Varying a minibinder against a putative homing endonuclease

An exposed protein strand poses a double chemical problem: its backbone offers hydrogen bonds that demand precise alignment, while its side chains mix oily and charged surfaces. This site on a putative homing endonuclease from Straboviridae was of that kind, with small hydrophobic residues, two acidic residues and a tyrosine lying close together. Every structure and binding outcome described here came from computation, and nothing was measured.

Target sequence: MKCHGGGKRTLNEEIDGIKDLLKFVAVDIESGRCYWNVHRGRVVCGSEAGTKNADGYTAIRLDGRYYKRHRVVFYVANGYLPLIIDHKHGVECGDGIGNLQEATQSQNSMKKIMSRNKSGFRGVSFDSHSKKWRASIKIEGKTKNLGNYESPEKASEVYETKAKELFGNFYIKQ

Starting minibinder, 68 residues: REAAIALPRRILGEDAEFRRIEFTDRRGRVRRLLVFTAPGSDYKYVLDQNTGRLHRLPKGNFPFLELQ

Modelled complex:
Amino acid sequence: MKCHGGGKRTLNEEIDGIKDLLKFVAVDIESGRCYWNVHRGRVVCGSEAGTKNADGYTAIRLDGRYYKRHRVVFYVANGYLPLIIDHKHGVECGDGIGNLQEATQSQNSMKKIMSRNKSGFRGVSFDSHSKKWRASIKIEGKTKNLGNYESPEKASEVYETKAKELFGNFYIKQ
Amino acid sequence: REAAIALPRRILGEDAEFRRIEFTDRRGRVRRLLVFTAPGSDYKYVLDQNTGRLHRLPKGNFPFLELQ
């Protein structure tokens, strides 16, 4: 049975939990390895914290709660915690900060656009000022306006062309 | 931080790697260390960013234990 503390836990609650965990755990940011810095119950000071689960992720258990090691490392390195953290070269390459990235703004934007797009087309919104359809795309956290067009279909063509140009293999049409 | 890492790199070579270790010490203070190592050296260099002191320690896996 897998014990989850995370089913209803907010990001702020997770951060608070990580702050409490850091009272007991030292973090090596580059390797992604963590070490107990206290003796506590069966825990020996200096021993490595965390157990790899069947899904390949390493989790650290403290007081009945589980913390994914890569999220702990990311928080310590960057001072914030995003919703999604991806392993650049796969989980087998470890939890060092060099193998971690926030799911890119572009990747998150594509997922969000596909799930919440009111026009039915990614990157297309109605501009009430011009009474036309705006195509826009997010590049490295900045939104680039691709122009306004007479129809949502036309704006979508412009968006798709630019998305394929910029994202290549990351671009998912669906 | 460039000035802080220049001396260890001159001693350990341009291929010296560094790691950041963060922990909370027994007094509840957040401690931040820069650890410099090289494969061919018997020593590591640890910059305690809280005090500005540079320590030369025998190689080992847990530099925070020596400085806690």

In the starting model, binder residues Arg19 to Thr24 formed a strand alongside target residues Ala26 to Glu30. Near the binder's C terminus, Phe62, Phe64 and Gln68 reached the region around target Tyr35 and Asn37. Each design made one substitution in the current lead, the best design so far, which at first was the starting sequence.

Arg20Lys changed a binder strand residue that paired backbones with target Ile29, rested against it, and formed a backbone hydrogen bond and a salt bridge with target Glu30. Following this substitution, the binder was predicted to bind much less tightly. No reliable pose emerged. Lysine kept the positive charge, so arginine's reach or its flat guanidinium group probably mattered too.

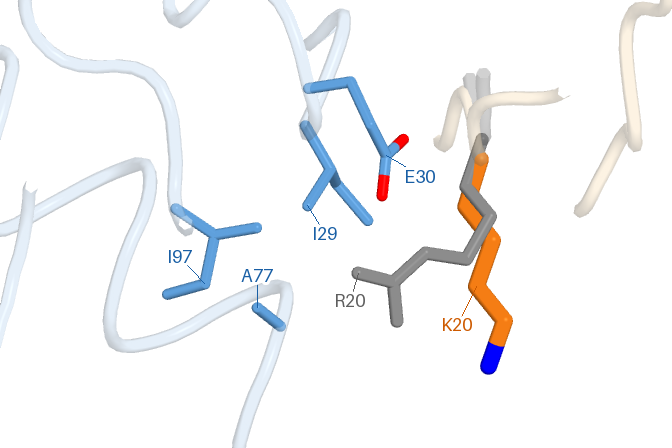
Arg20Lys laid onto the lead's pose near target Ile29 and Glu30, with the old side chain gray, the new one orange and target residues blue. Dashes in these pictures mark polar contacts in a single prediction; the discussion ignores those that don't recur across predictions.

Glu22Asp shortened a binder strand residue that paired backbones with target Val27 and touched target Val76. The model rated this a far poorer binder than the current lead and could not place it with confidence. Aspartate may have offered Val76 less hydrocarbon, and it generally suits strands poorly.

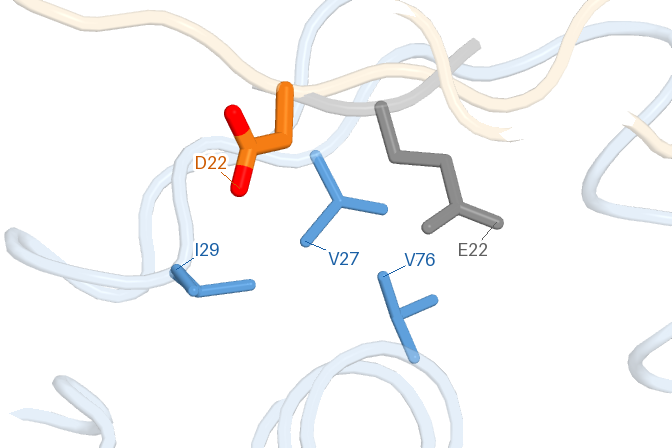
Glu22Asp beside target Val27, Ile29 and Val76.

Phe62Leu replaced a ring in a binder loop that lay against target Tyr35 and Gly46. Applied to the current lead, it strongly disfavored predicted binding. The pose became uncertain, suggesting that hydrophobicity alone could not replace a flat aromatic face.

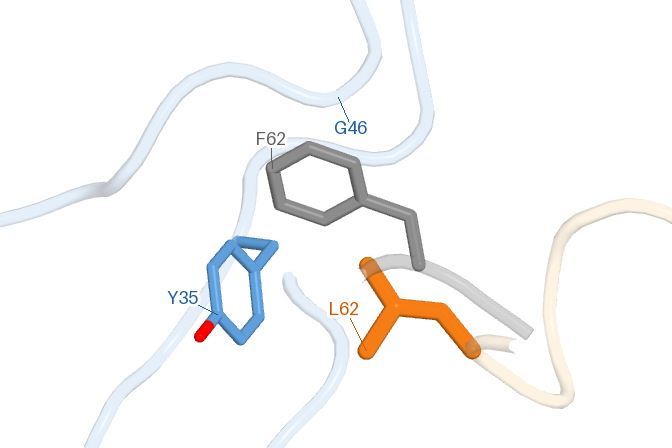
Phe62Leu beside target Tyr35 and Gly46.

Phe62Ile put a differently branched side chain at the same contact with target Tyr35 and Gly46. Recognition of the target was expected to deteriorate, though less than with leucine. Again there was no dependable pose, and both results pointed to a preference for the ring.

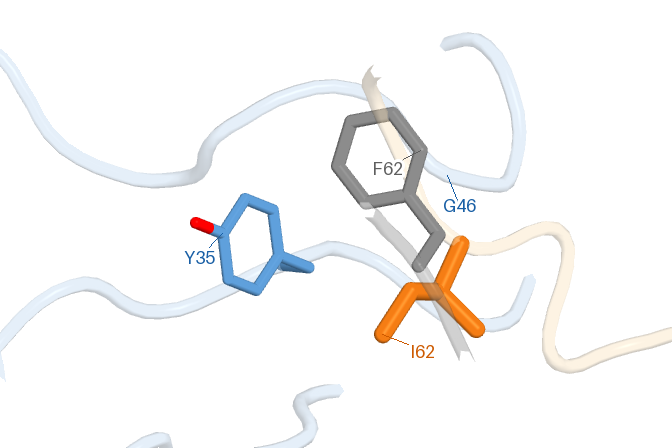
Phe62Ile beside target Tyr35 and Gly46.

Arg20Val exchanged the binder arginine that contacted target Ile29 and Glu30 for a short hydrophobic residue. This design was predicted to bind much less tightly, and its position on the target was unresolved. Valine suits strands, but that apparently could not offset losing the salt bridge and the long side chain.

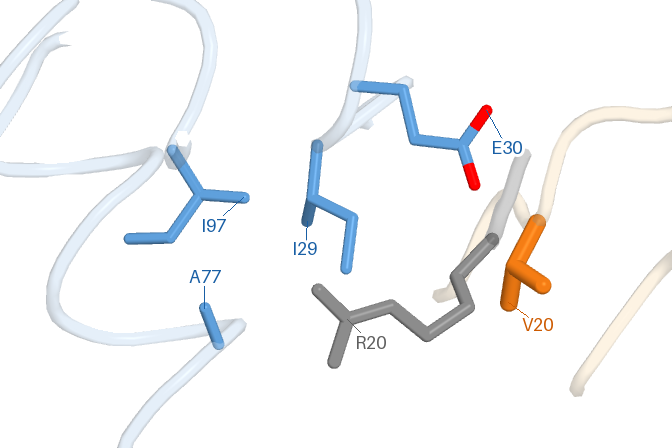
Arg20Val with target Ile29, Glu30, Ala77 and Ile97.

Thr24Asp altered a binder strand residue that hydrogen-bonded to the backbone of target Leu22 and, through its own backbone, to target Asn37. It was computed to be a far poorer binder, with no trustworthy pose. A charged aspartate cannot donate a hydrogen bond as threonine's hydroxyl can, which may explain the loss.

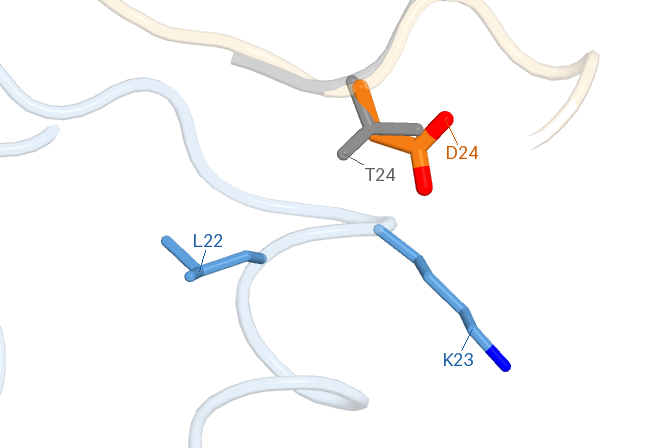
Thr24Asp laid onto the lead's pose near target Leu22 and Lys23.

Gln68Ala trimmed the binder's terminal residue, which hydrogen-bonded to the backbone of target Asn37. The substitution disfavored modelled binding. No convincing complex formed, perhaps because a methyl group could not supply that polar anchor.

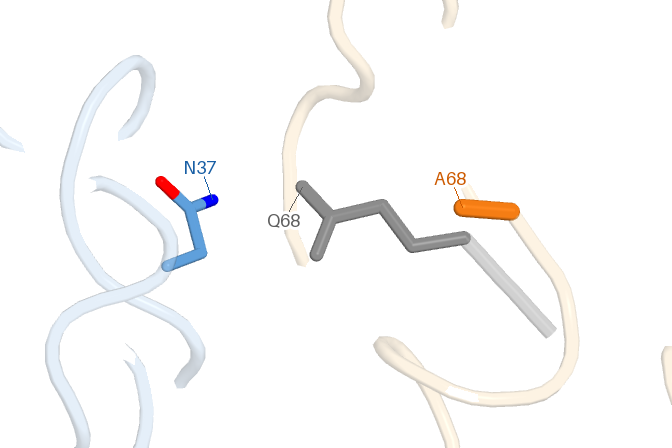
Gln68Ala beside target Asn37.

Phe23Ile replaced the ring on the binder strand that covered target Ala26. Recognition was predicted to deteriorate, and the binding arrangement was left in doubt. Because alanine is small, a broad side chain may have been needed to fill the space over it.

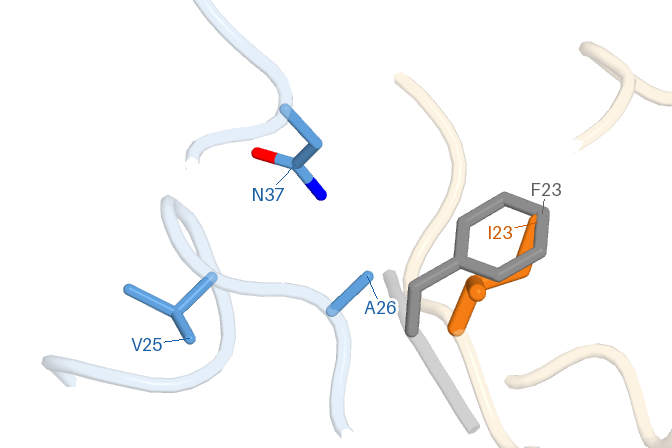
Phe23Ile laid onto the lead's pose near target Val25, Ala26 and Asn37.

Phe23Met swapped that same ring over target Ala26 for a flexible hydrophobic chain. Afterward, the binder was expected to hold the target less tightly. It too lacked a reliable pose, suggesting that flexibility did not make up for the ring's shape.

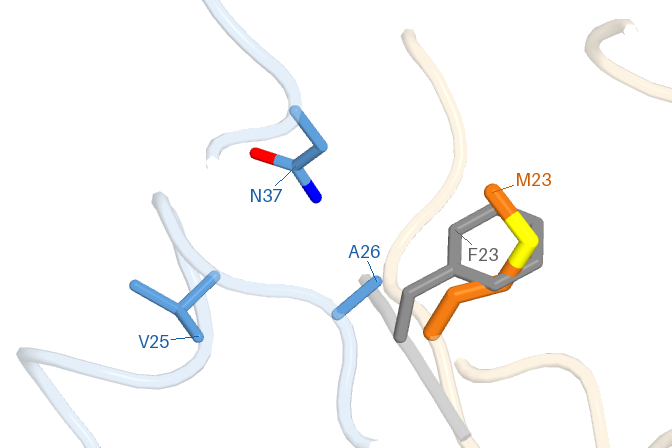
Phe23Met laid onto the lead's pose near target Val25, Ala26 and Asn37.

Phe64Thr changed a binder helix residue nestled against target Ala26, Tyr35 and Asn37. The prediction was for a far poorer binder than the current lead, without a settled pose. Small, polar threonine probably could not span those residues.

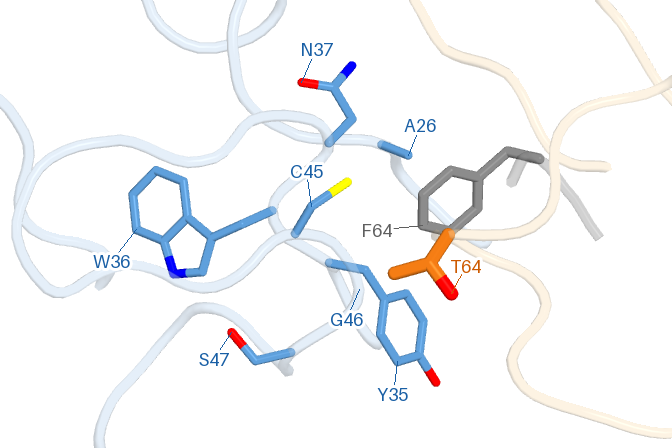
Phe64Thr laid onto the lead's pose near target Ala26, Tyr35, Asn37 and Gly46.

Arg20Trp placed a large aromatic group where the binder's arginine met target Ile29 and Glu30. In the model it strongly disfavored binding, and no credible pose resulted. Since charge, strand preference and bulk had each fallen short here, arginine's combination of shape and charge seemed to be what counted.

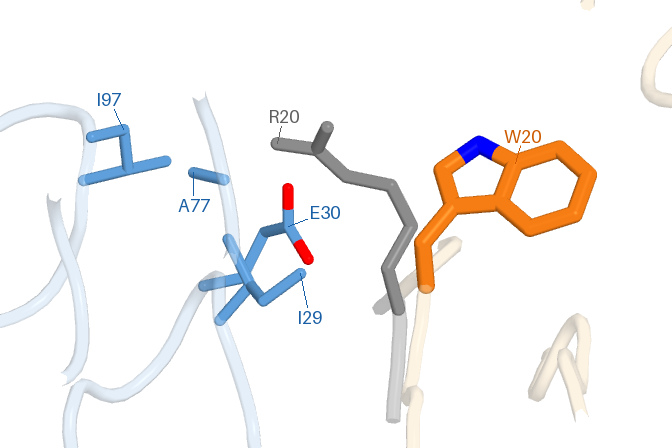
Arg20Trp laid onto the lead's pose near target Ile29, Glu30, Ala77 and Ile97.

Phe18Gln, still made on the starting sequence, changed a binder strand residue that only grazed target Glu30. Recognition was predicted to improve greatly, and this design became the current lead. Gln18 made equally little contact with Glu30, so the contacts did not explain the gain. Replacing a possibly exposed hydrophobic ring may have helped the binder's own fold.

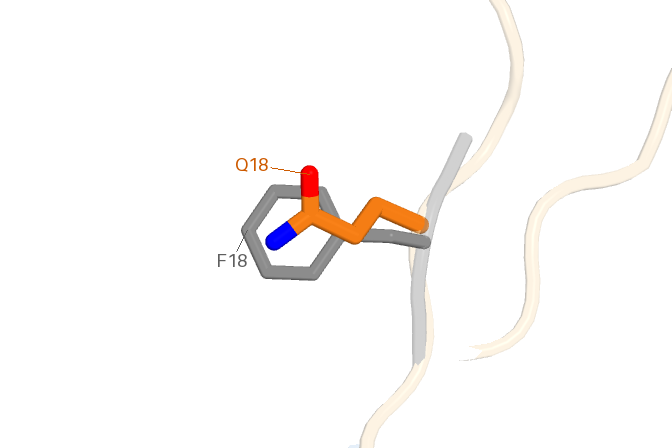
Phe18Gln, with no target residue close enough to be drawn.

Glu22Val changed the binder glutamate that paired backbones with target Val27 and leaned on target Val76. With it, the binder was predicted to bind more tightly, and Val22 joined Gln18 in the current lead. Both contacts persisted. Valine probably suited the strand and its hydrophobic neighbor better, which also fit the earlier loss with aspartate.

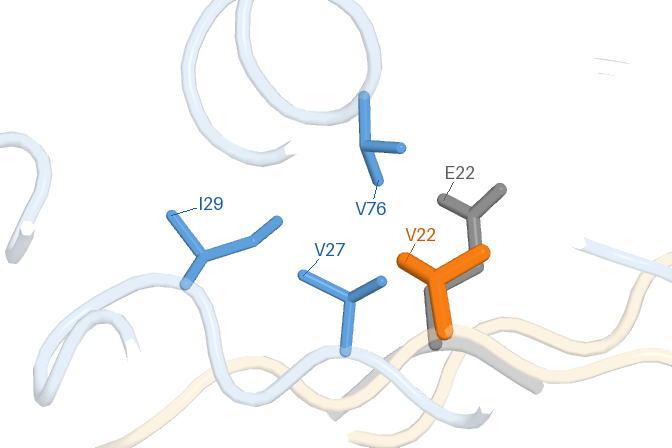
Glu22Val beside target Val27, Ile29 and Val76.

Asn61Ala shortened a binder loop residue that had no consistent contact with the target. It was modelled as a better binder than the current lead and was carried forward. Ala61 had no lasting target contact either, so any benefit was presumably indirect, perhaps through the loop bearing binder Phe62.

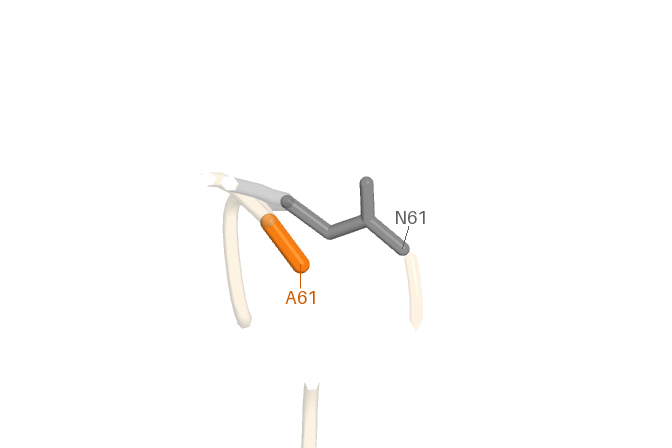
Asn61Ala, with no target residue near enough to be drawn.

Pro39Glu put a charge at another binder loop position lacking regular target contact. It was essentially neutral for predicted binding, so the current lead kept proline. Glu39 did not engage the target either, which probably explained the tolerance.

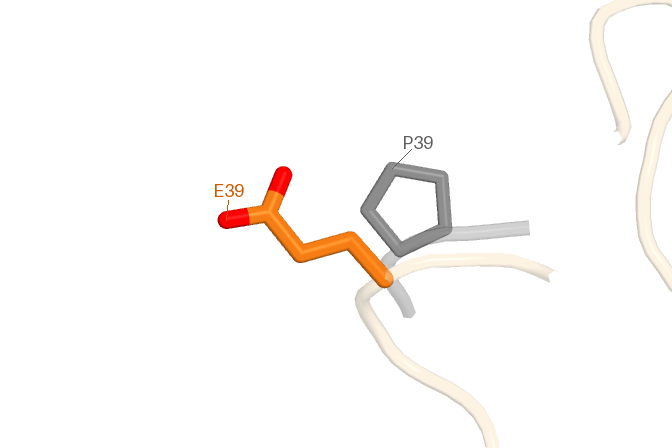
Pro39Glu, with no target residue within drawing range.

Phe64Ile replaced the binder ring that, in the current lead, touched target Ala26, Tyr35, Asn37 and Gly46. Recognition was expected to deteriorate, and phenylalanine stayed. Ile64 reached only Ala26, and the hydrogen bond from binder Gln68 to target Asn37 also disappeared. As with threonine, a smaller side chain seemed unable to bridge this patch.

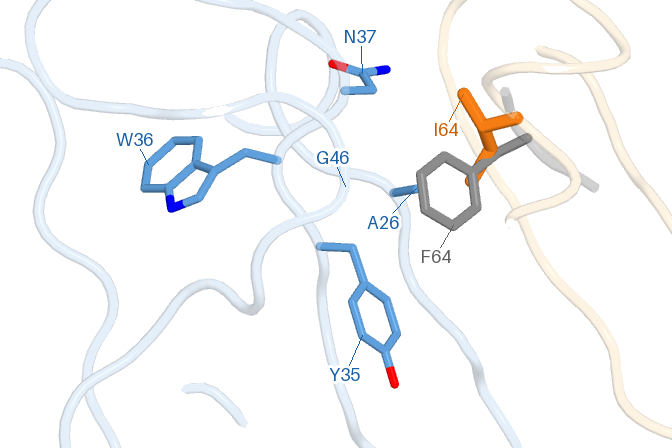
Phe64Ile with target Ala26, Tyr35, Trp36, Asn37 and Gly46.

Phe23Lys introduced a charged chain in place of the binder ring over target Ala26. This design was predicted to bind much less tightly and was not kept. Lys23 still touched Ala26, but binder Arg19 lost its packing against target Glu30, and binder Gln68 lost its hydrogen bond to target Asn37. Together with the isoleucine and methionine results, this suggested that the ring helped seat the wider interface.

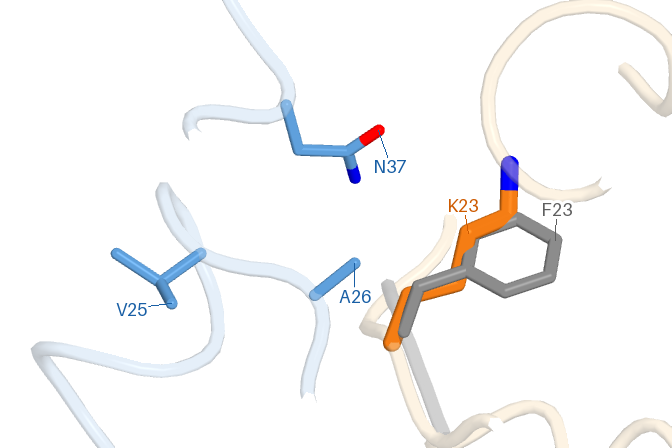
Phe23Lys beside target Val25, Ala26 and Asn37.

The best design overall combined Phe18Gln, Glu22Val and Asn61Ala. It was predicted to bind far better than the starting sequence, and its interface was modelled with confidence.

Final sequence: REAAIALPRRILGEDAEQRRIVFTDRRGRVRRLLVFTAPGSDYKYVLDQNTGRLHRLPKGAFPFLELQ

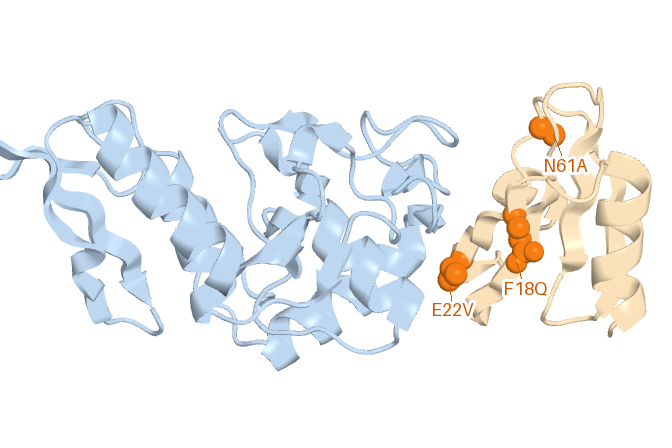
The whole final complex, with the target pale blue, the binder pale orange and the side chains that differ from the start shown as orange spheres.

For this target, the predictions favored a binder strand at positions 19 to 24 that paired backbones with target Val27 and Ile29. Binder Arg19 and Arg20 formed salt bridges with target Asp28 and Glu30, respectively, and binder Ile21 lay against Asp28, although positions 19 and 21 were never varied. Among the residues tried, the preferred ones were arginine at 20, hydrophobic valine at 22 against target Val76, and hydroxyl-bearing threonine at 24 for the backbone of target Leu22. Aromatic rings at binder positions 23, 62 and 64 covered the patch around target Ala26 and Tyr35, while glutamine at 68 hydrogen-bonded to target Asn37.

The predictions argued against trading those rings for aliphatic, polar or charged side chains, placing aspartate at 22 or 24, trimming Gln68, or replacing Arg20 even with lysine. Outside the main contacts they favored glutamine at 18 and alanine at 61, so positions with little or no target contact also deserved attention.